# Shaping a minibinder against a Desulfobacterales thioesterase

A phenylalanine projects from a helix of the target, a thioesterase from Desulfobacterales, beside a strand whose backbone is open to pairing. A 65-residue minibinder lays its first strand along that edge and its second helix against the aromatic ring.

Target sequence: MNSGKIFSTNIQVRFRDFDALGHVNNSVFFTYFEEGRKKFSQKYFKVSDPSDFRFIMAHIRCDYIEPVMFVDKVTLQMWVKDIGTKSFAFEYKLVHQSDESIVYATGESVQVCYDYKKNQSIVVSDEIKAKLTAYLKQ

Starting binder: MRAEMRVRGINIIFNVDPNDKRDLSAKEVRARVDKAFREAEESGEDSVTVPMSERDFKKFKSVRR

Predicted structure:
Amino acid sequence: MNSGKIFSTNIQVRFRDFDALGHVNNSVFFTYFEEGRKKFSQKYFKVSDPSDFRFIMAHIRCDYIEPVMFVDKVTLQMWVKDIGTKSFAFEYKLVHQSDESIVYATGESVQVCYDYKKNQSIVVSDEIKAKLTAYLKQ
Amino acid sequence: MRAEMRVRGINIIFNVDPNDKRDLSAKEVRARVDKAFREAEESGEDSVTVPMSERDFKKFKSVRR
């Protein structure tokens, strides 16, 4: 059971996301996870300039479970798996908007805090850590 | 960067190399991934590794034809 907060956002599934079988292409789930990360960052990390986007992706994983159909409305749920010294991990769950028991995909990503001016990884700041901790999985 | 996608029991591992300069069409990228997946499926393999440039992986994620 996750006792921390869950960040939820509705995902706009586009017509172009569907394959010839009427299912959302599996590859596009990475993009849905990315949309969630961008919204989370915009809300909590005060990203007002592309140069302020201070994370690089080290790893991302998606586990496909069920197809998303054209008529489906989809919610992305995400939370923090853990917080390391220079990195932190999100976990993801893509669910039906009206019925969270219908799970389309799950996933995980690892982000490394990075200073592009110094071209090096940096420690997770206390400000970032405080925001992430509110969503930390227990 | 490493990305993984698991579909029907097969783990597709994308080794995304920033030094890889390939810039394939979206169609070619999709075809390469689909071919690797089909071959793993037919062979009964649990995983398959697909080397990728950053540009090609971005195209893979965007679902272009």

All structures and outcomes here are computed predictions, so real binding may differ. Each step mutates the current lead, the best design so far. Target residues are labelled as such; all others belong to the binder.

## 1. E4D

In the first strand, E4 hydrogen-bonds to target H59, lies against target R61 and pairs its backbone with target I60 and C62. Does E4D weaken or strengthen predicted binding?

Result: Neither; it is about steady, and E4 stays. Aspartate keeps the same contacts, suggesting that a shorter acid suffices.

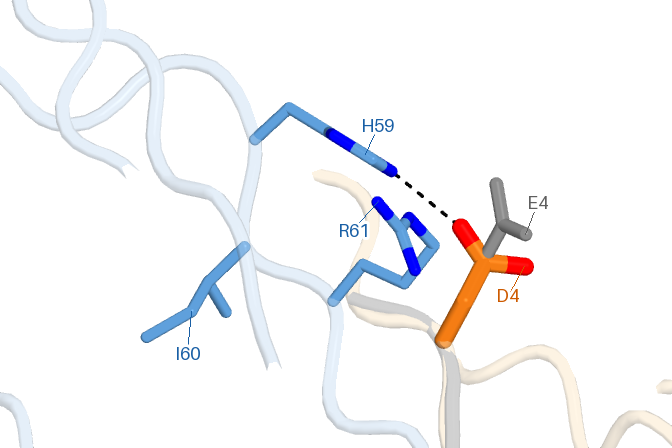
E4D beside target H59, I60 and R61, with the old side chain gray, the new one orange and target residues blue. In every panel, a dashed line is a polar contact in that particular model; a bond that most other predictions lack is treated as absent in the text.

## 2. V63A

V63, in the tail, rests against target N25 and V28. Up, down or flat: where does V63A send predicted binding?

Result: Up, and V63A is carried forward. Alanine only grazes target R16, D17, N25, S27 and V28, while binder R65 gains a hydrogen bond to the backbone of target F18. Less bulk may let the tail settle more comfortably.

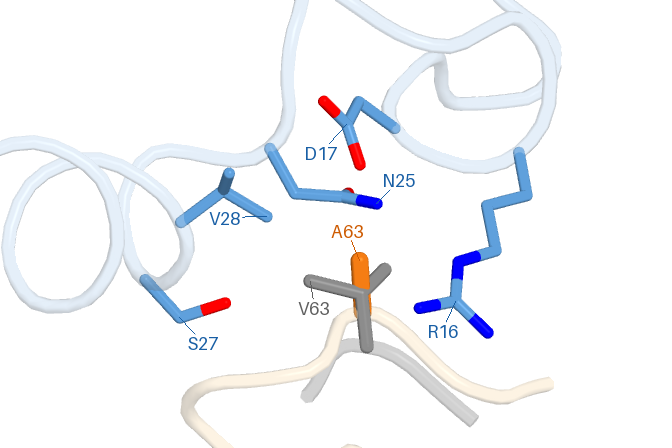
V63A among target R16, D17, N25, S27 and V28.

## 3. V7L

V7, in the first strand, contacts target Y64. Is predicted binding gained or reduced with V7L?

Result: Neither; it is essentially unchanged, and V7 stays. Leucine meets the same ring, while binder M5 trades target S27 for target C62. Either aliphatic side chain seems adequate.

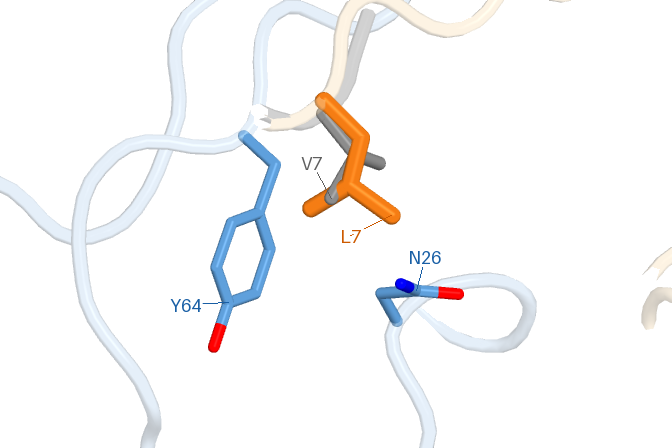
V7L with target N26 and Y64.

## 4. F57W + F60Y

In the second helix, F57 leans on target F30, and F60 meets target S27 through packing and a backbone hydrogen bond. Gain, loss or no change from F57W + F60Y?

Result: A predicted gain, and both are kept. The new rings preserve those contacts. K61 gains a salt bridge to target E34, M5 trades target S27 for target C62, and R65 loses its bond to target F18. Larger aromatics may seat the helix better, though neither can be credited alone.

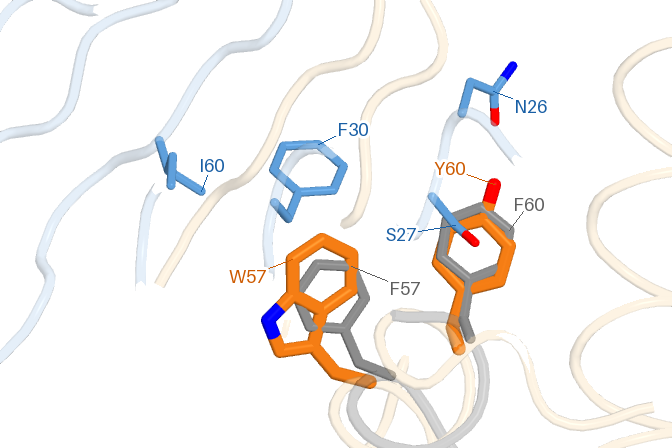
F57W + F60Y with target N26, S27, F30 and I60.

## 5. R6Y + V7L

R6 pairs its backbone with target C62 and Y64 and lies against target D63; V7 touches target Y64. How does predicted binding shift, if at all, with R6Y + V7L?

Result: It shifts sharply downward, with no reliable bound arrangement, and the pair is dropped. Since V7L was tolerated earlier, suspicion falls on replacing a flexible, positive side chain beside an acid with a bulky ring.

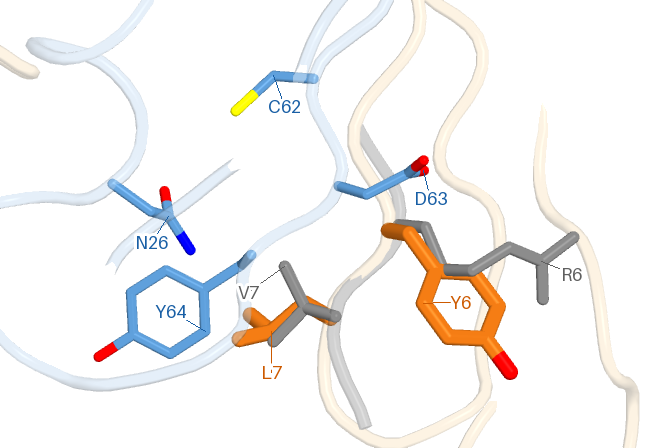
R6Y + V7L laid onto the current lead's pose, with target N26, C62, D63 and Y64.

## 6. A3E + R30K

A3, in the first strand, brushes target I60. R30, in the first helix, hydrogen-bonds to target N25 and S27. Is A3E + R30K likely to hurt the interaction?

Result: Yes, severely in the prediction, which cannot place the binder with confidence. Neither is kept. Glutamate may bury a charge near hydrophobic residues, or lysine may miss arginine's hydrogen bonds.

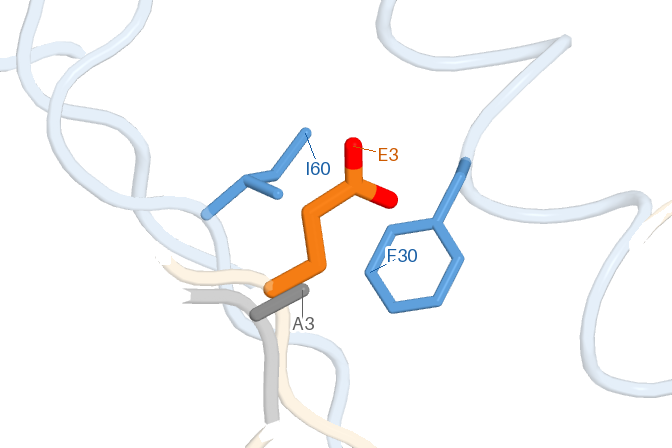
A3E with target F30 and I60.

## 7. E4I + R30L

E4 hydrogen-bonds to target H59 from the paired strand, and R30 to target N25 and S27. Does E4I + R30L weaken or strengthen modelled binding?

Result: It weakens it greatly, leaving the docking uncertain, and the current lead stands. Neither new side chain can hydrogen-bond, a plausible cause, but their effects cannot be separated.

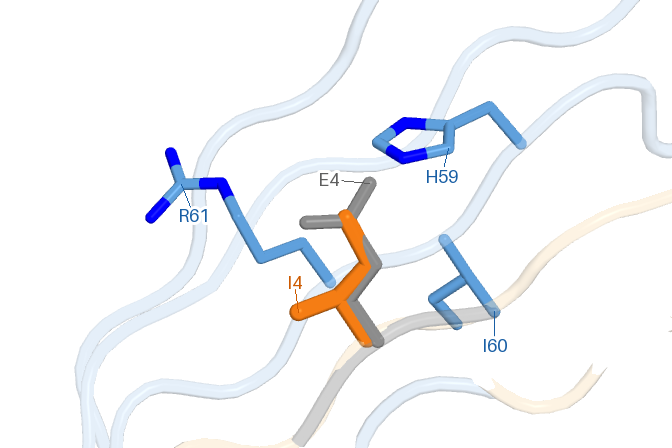
E4I superimposed on the current lead's pose, with target H59, I60 and R61.

## 8. M5V

M5 reaches from the first strand to target N26, F30 and C62. Up, down or flat: how does M5V affect predicted binding?

Result: Down, so M5 stays. Valine touches the same residues, A3 now meets target F30, and R30 loses its bond to target N25. A short, branched side chain probably fills this space less well.

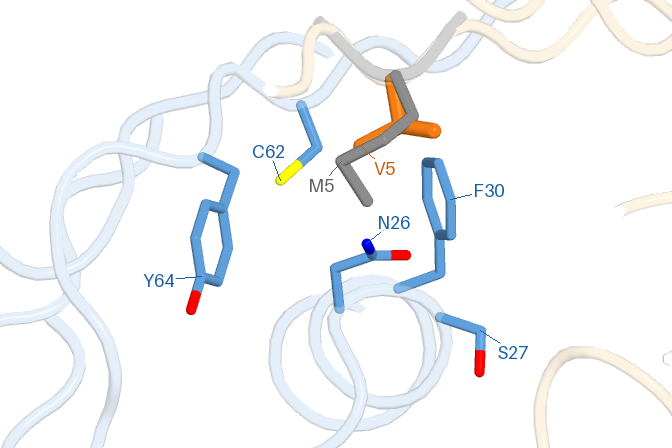
M5V among target N26, S27, F30, C62 and Y64.

## 9. M1R + R2K

M1 rests on target M57 and A58. R2 pairs its backbone with target A58 and I60 and touches target H59. Is expected binding gained or reduced with M1R + R2K?

Result: Greatly reduced, with no dependable placement, and both are discarded. A charge on the hydrophobic patch at position 1 could be responsible, although R2K may contribute.

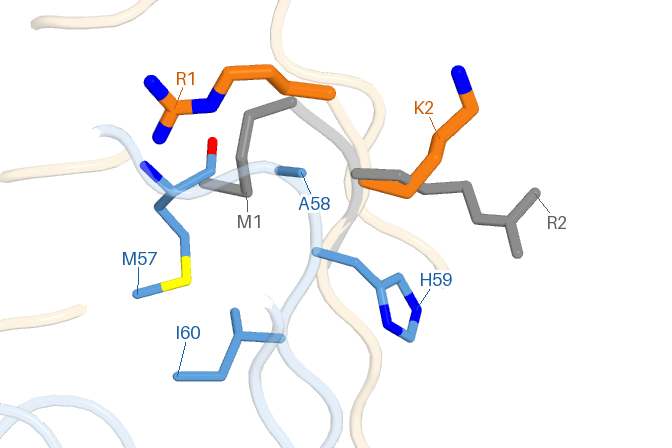
M1R + R2K laid onto the current lead's pose, with target M57, A58, H59 and I60.

## 10. K61D

K61, in the second helix, lies against target F30, makes a backbone hydrogen bond to target T31 and forms a salt bridge with target E34. Gain, loss or no change from K61D?

Result: A large predicted loss, with no trustworthy complex, so K61 stays. Aspartate probably turns attraction to target E34 into repulsion, and it lacks lysine's long hydrocarbon stem for covering the ring.

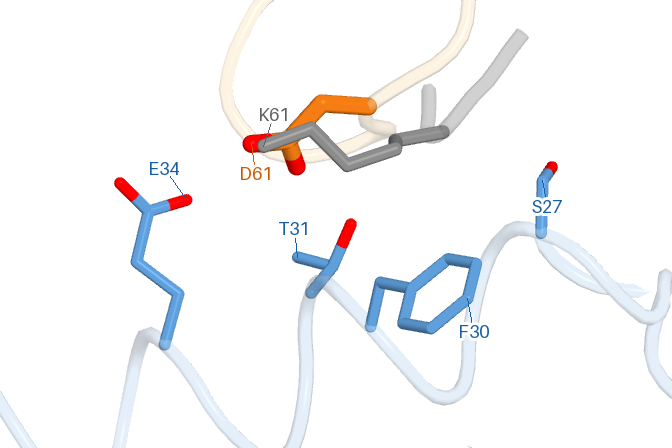
K61D with target S27, F30, T31 and E34.

## 11. V7L + P51D

V7 contacts target Y64, while P51, in the third strand, has no lasting target contact. How does predicted binding shift, if at all, with V7L + P51D?

Result: It shifts upward, and both join the current lead. L7 still meets target Y64, D51 finds no steady partner, and R30 loses its bond to target N25. These contacts do not explain the gain. V7L alone was neutral, which hints at P51D, but that was in an earlier design.

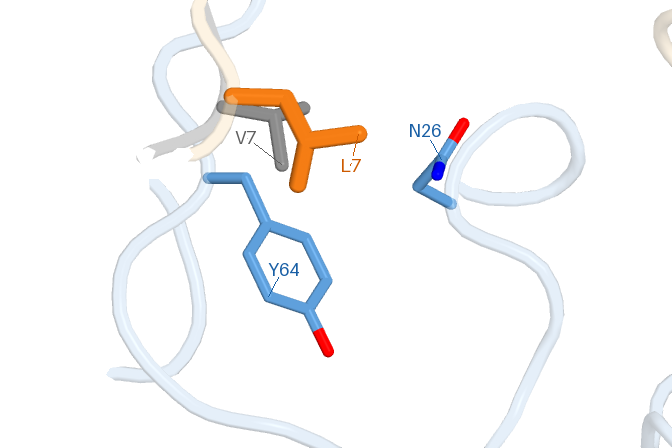
V7L beside target N26 and Y64.

## 12. R6A

R6 lies against target D63, its backbone paired with target C62 and Y64. Is R6A likely to hurt the interaction?

Result: Yes, predicted binding falls steeply and no convincing pose remains, so R6 stays. Alanine can make the same backbone bonds in principle, which implies that the side chain matters, perhaps through its reach and charge near target D63.

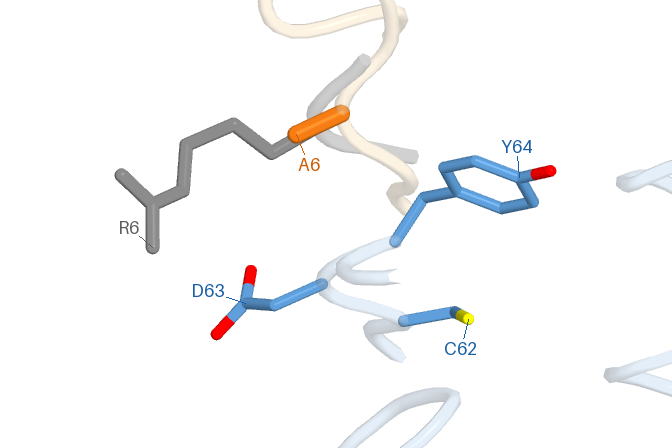
R6A superimposed on the current lead's pose, with target C62, D63 and Y64.

## 13. E45K + R64G

Loop residue E45 has no steady target partner, and R64, in the tail, sits near target R16. Does E45K + R64G weaken or strengthen predicted binding?

Result: It strengthens it, and both are carried forward. Neither new residue holds a target contact, but R65 now rests against target R16. Removing repulsion between R64 and that arginine is a likely reason, though E45K may share the credit.

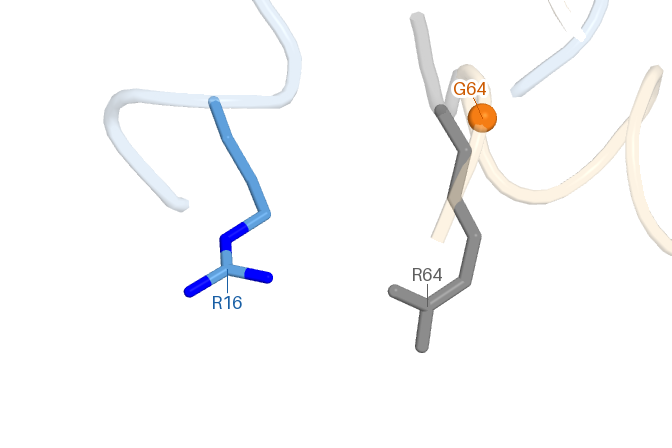
R64G beside target R16.

## 14. R2E + K21P

R2 pairs with the backbone of target A58 and I60 and touches target H59; loop residue K21 makes no regular contact. Up, down or flat for modelled binding with R2E + K21P?

Result: Down, and neither is kept. E2 retains target H59 and I60 but loses the bond to target A58. The strand end may loosen, or proline may strain its loop.

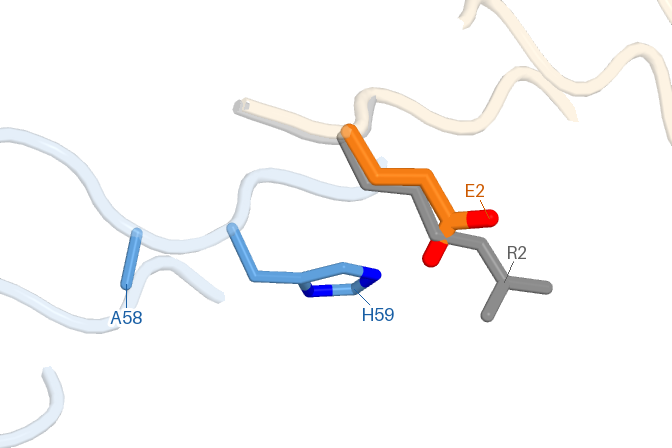
R2E with target A58 and H59.

## 15. R2E + D23N

R2 again starts against target A58, H59 and I60, and loop residue D23 has no stable target contact. Is predicted binding gained or reduced with R2E + D23N?

Result: Neither; it is about unchanged, and the current lead stands. E2 keeps all of arginine's contacts. Position 2 seems to work mainly through its backbone, making K21P the likelier cause in step 14, unless D23N compensates here.

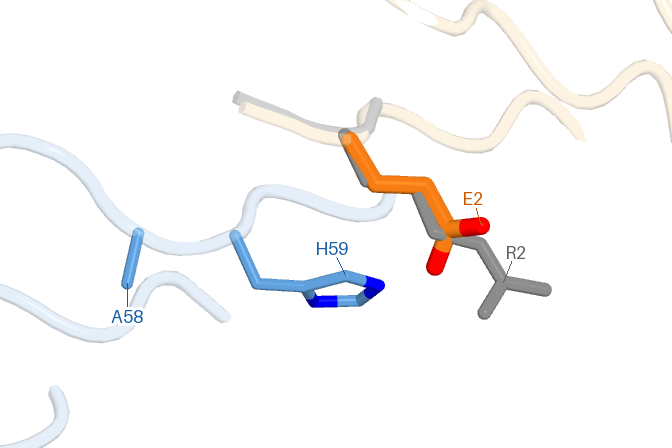
R2E beside target A58 and H59.

## 16. M1Y + L7Y

Toward opposite ends of the first strand, M1 touches target M57 and L7 touches target Y64. Gain, loss or no change from M1Y + L7Y?

Result: A predicted loss, so both are dropped. Y1 adds target A58 and Y7 adds target N26, but R2 loses its backbone bond to target A58. The rings may gain contact at the expense of strand pairing.

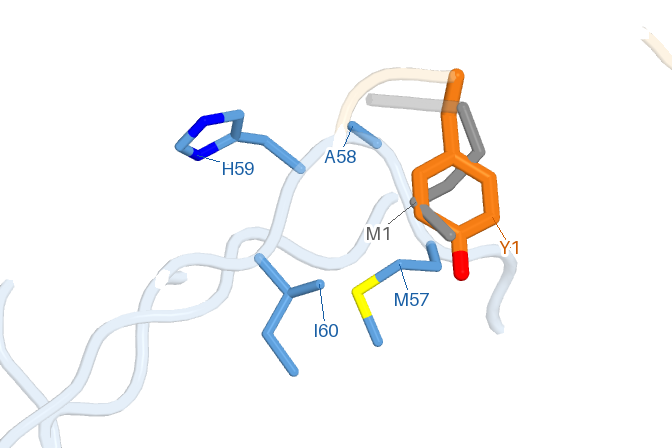
M1Y with target M57, A58, H59 and I60.

## 17. M5E

M5 nestles among target N26, F30 and C62. How does computed binding shift, if at all, with M5E?

Result: It shifts far downward, and M5 stays. Glutamate hydrogen-bonds to target N26 and still touches target F30, but loses target C62. The new bond probably cannot repay the cost of burying a charge.

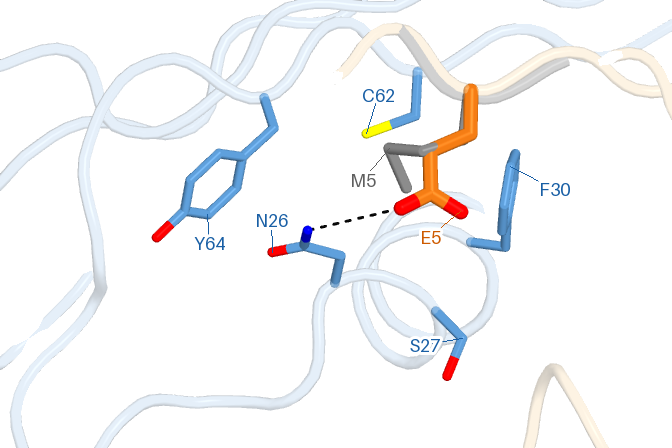
M5E among target N26, S27, F30, C62 and Y64.

## 18. R6Q + A63I

Besides its backbone pairing, R6 forms a salt bridge with target D63 in the current lead. A63 skims target R16, N25 and V28. Is R6Q + A63I likely to hurt the interaction?

Result: Yes, it is predicted to, and neither is kept. Q6 preserves pairing and packing without the salt bridge, and I63 presses on target R16 and V28. Target R61 gains a salt bridge from E4 and a hydrogen bond from N11. The lost charge, the bulkier tail or both may outweigh these additions.

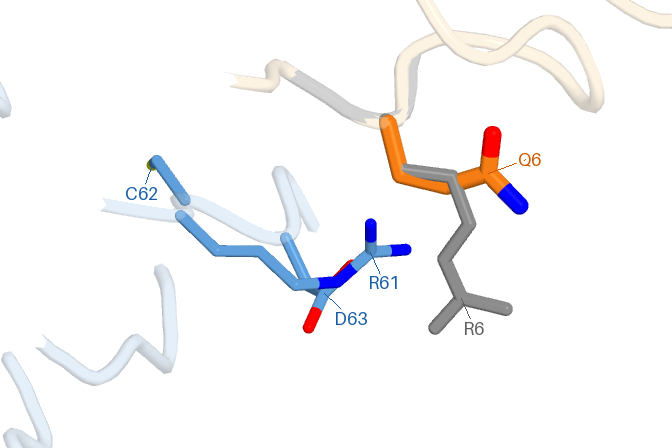
R6Q with target R61, C62 and D63.

## 19. L7F + R30Q

L7 rests on target Y64, and R30 hydrogen-bonds to target S27. Does L7F + R30Q weaken or strengthen predicted binding?

Result: Neither; it is roughly steady, and the current lead stands. F7 still meets target Y64, while Q30 only brushes target N25 and S27. The hydrogen bond may be dispensable, or phenylalanine may offset its loss.

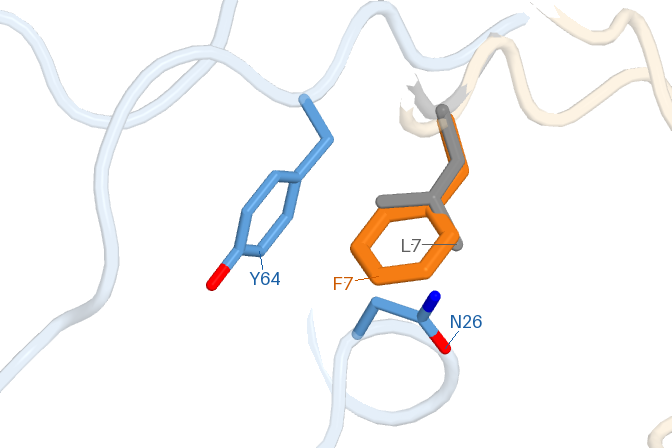
L7F with target N26 and Y64.

## What this target wants

The best design comes from step 13 and carries V7L + E45K + P51D + F57W + F60Y + V63A + R64G. It is predicted to be far better than the start, with a confidently modelled interface.

Final binder: MRAEMRLRGINIIFNVDPNDKRDLSAKEVRARVDKAFREAEESGKDSVTVDMSERDWKKYKSAGR

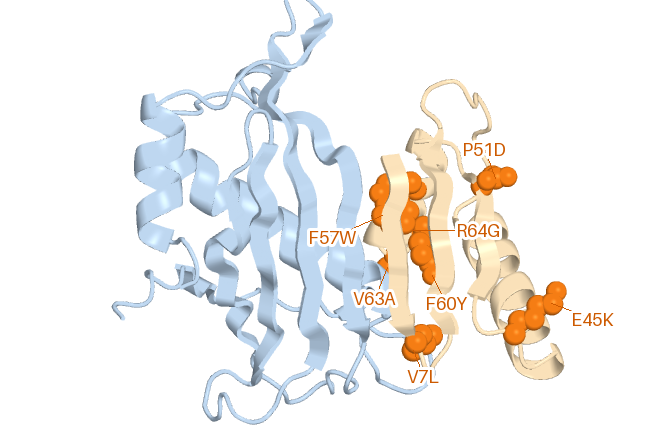
The final complex, with the target pale blue, the binder pale orange and side chains that differ from the start as orange spheres.

The predictions favor a strand whose positions 2, 4 and 6 pair with the target backbone from A58 to Y64. They prefer methionine at 5, against target F30, and arginine at 6, beside target D63. Position 4 accepts either acid, and position 7 suits valine, leucine or apparently phenylalanine. Methionine at 1 remains the safest choice, though it was only changed alongside other mutations.

On the second helix, they favor tryptophan at 57 together with tyrosine at 60, against target F30 and S27, and lysine at 61, reaching target E34. Small residues at 63 and 64 appear to suit the surface around target R16.

They argue against an acid at 5 or 61, valine at 5 and alanine at 6. Less certainly, they also disfavor charge at 1, tyrosines at both 1 and 7, and hydrophobic replacements at both 4 and 30.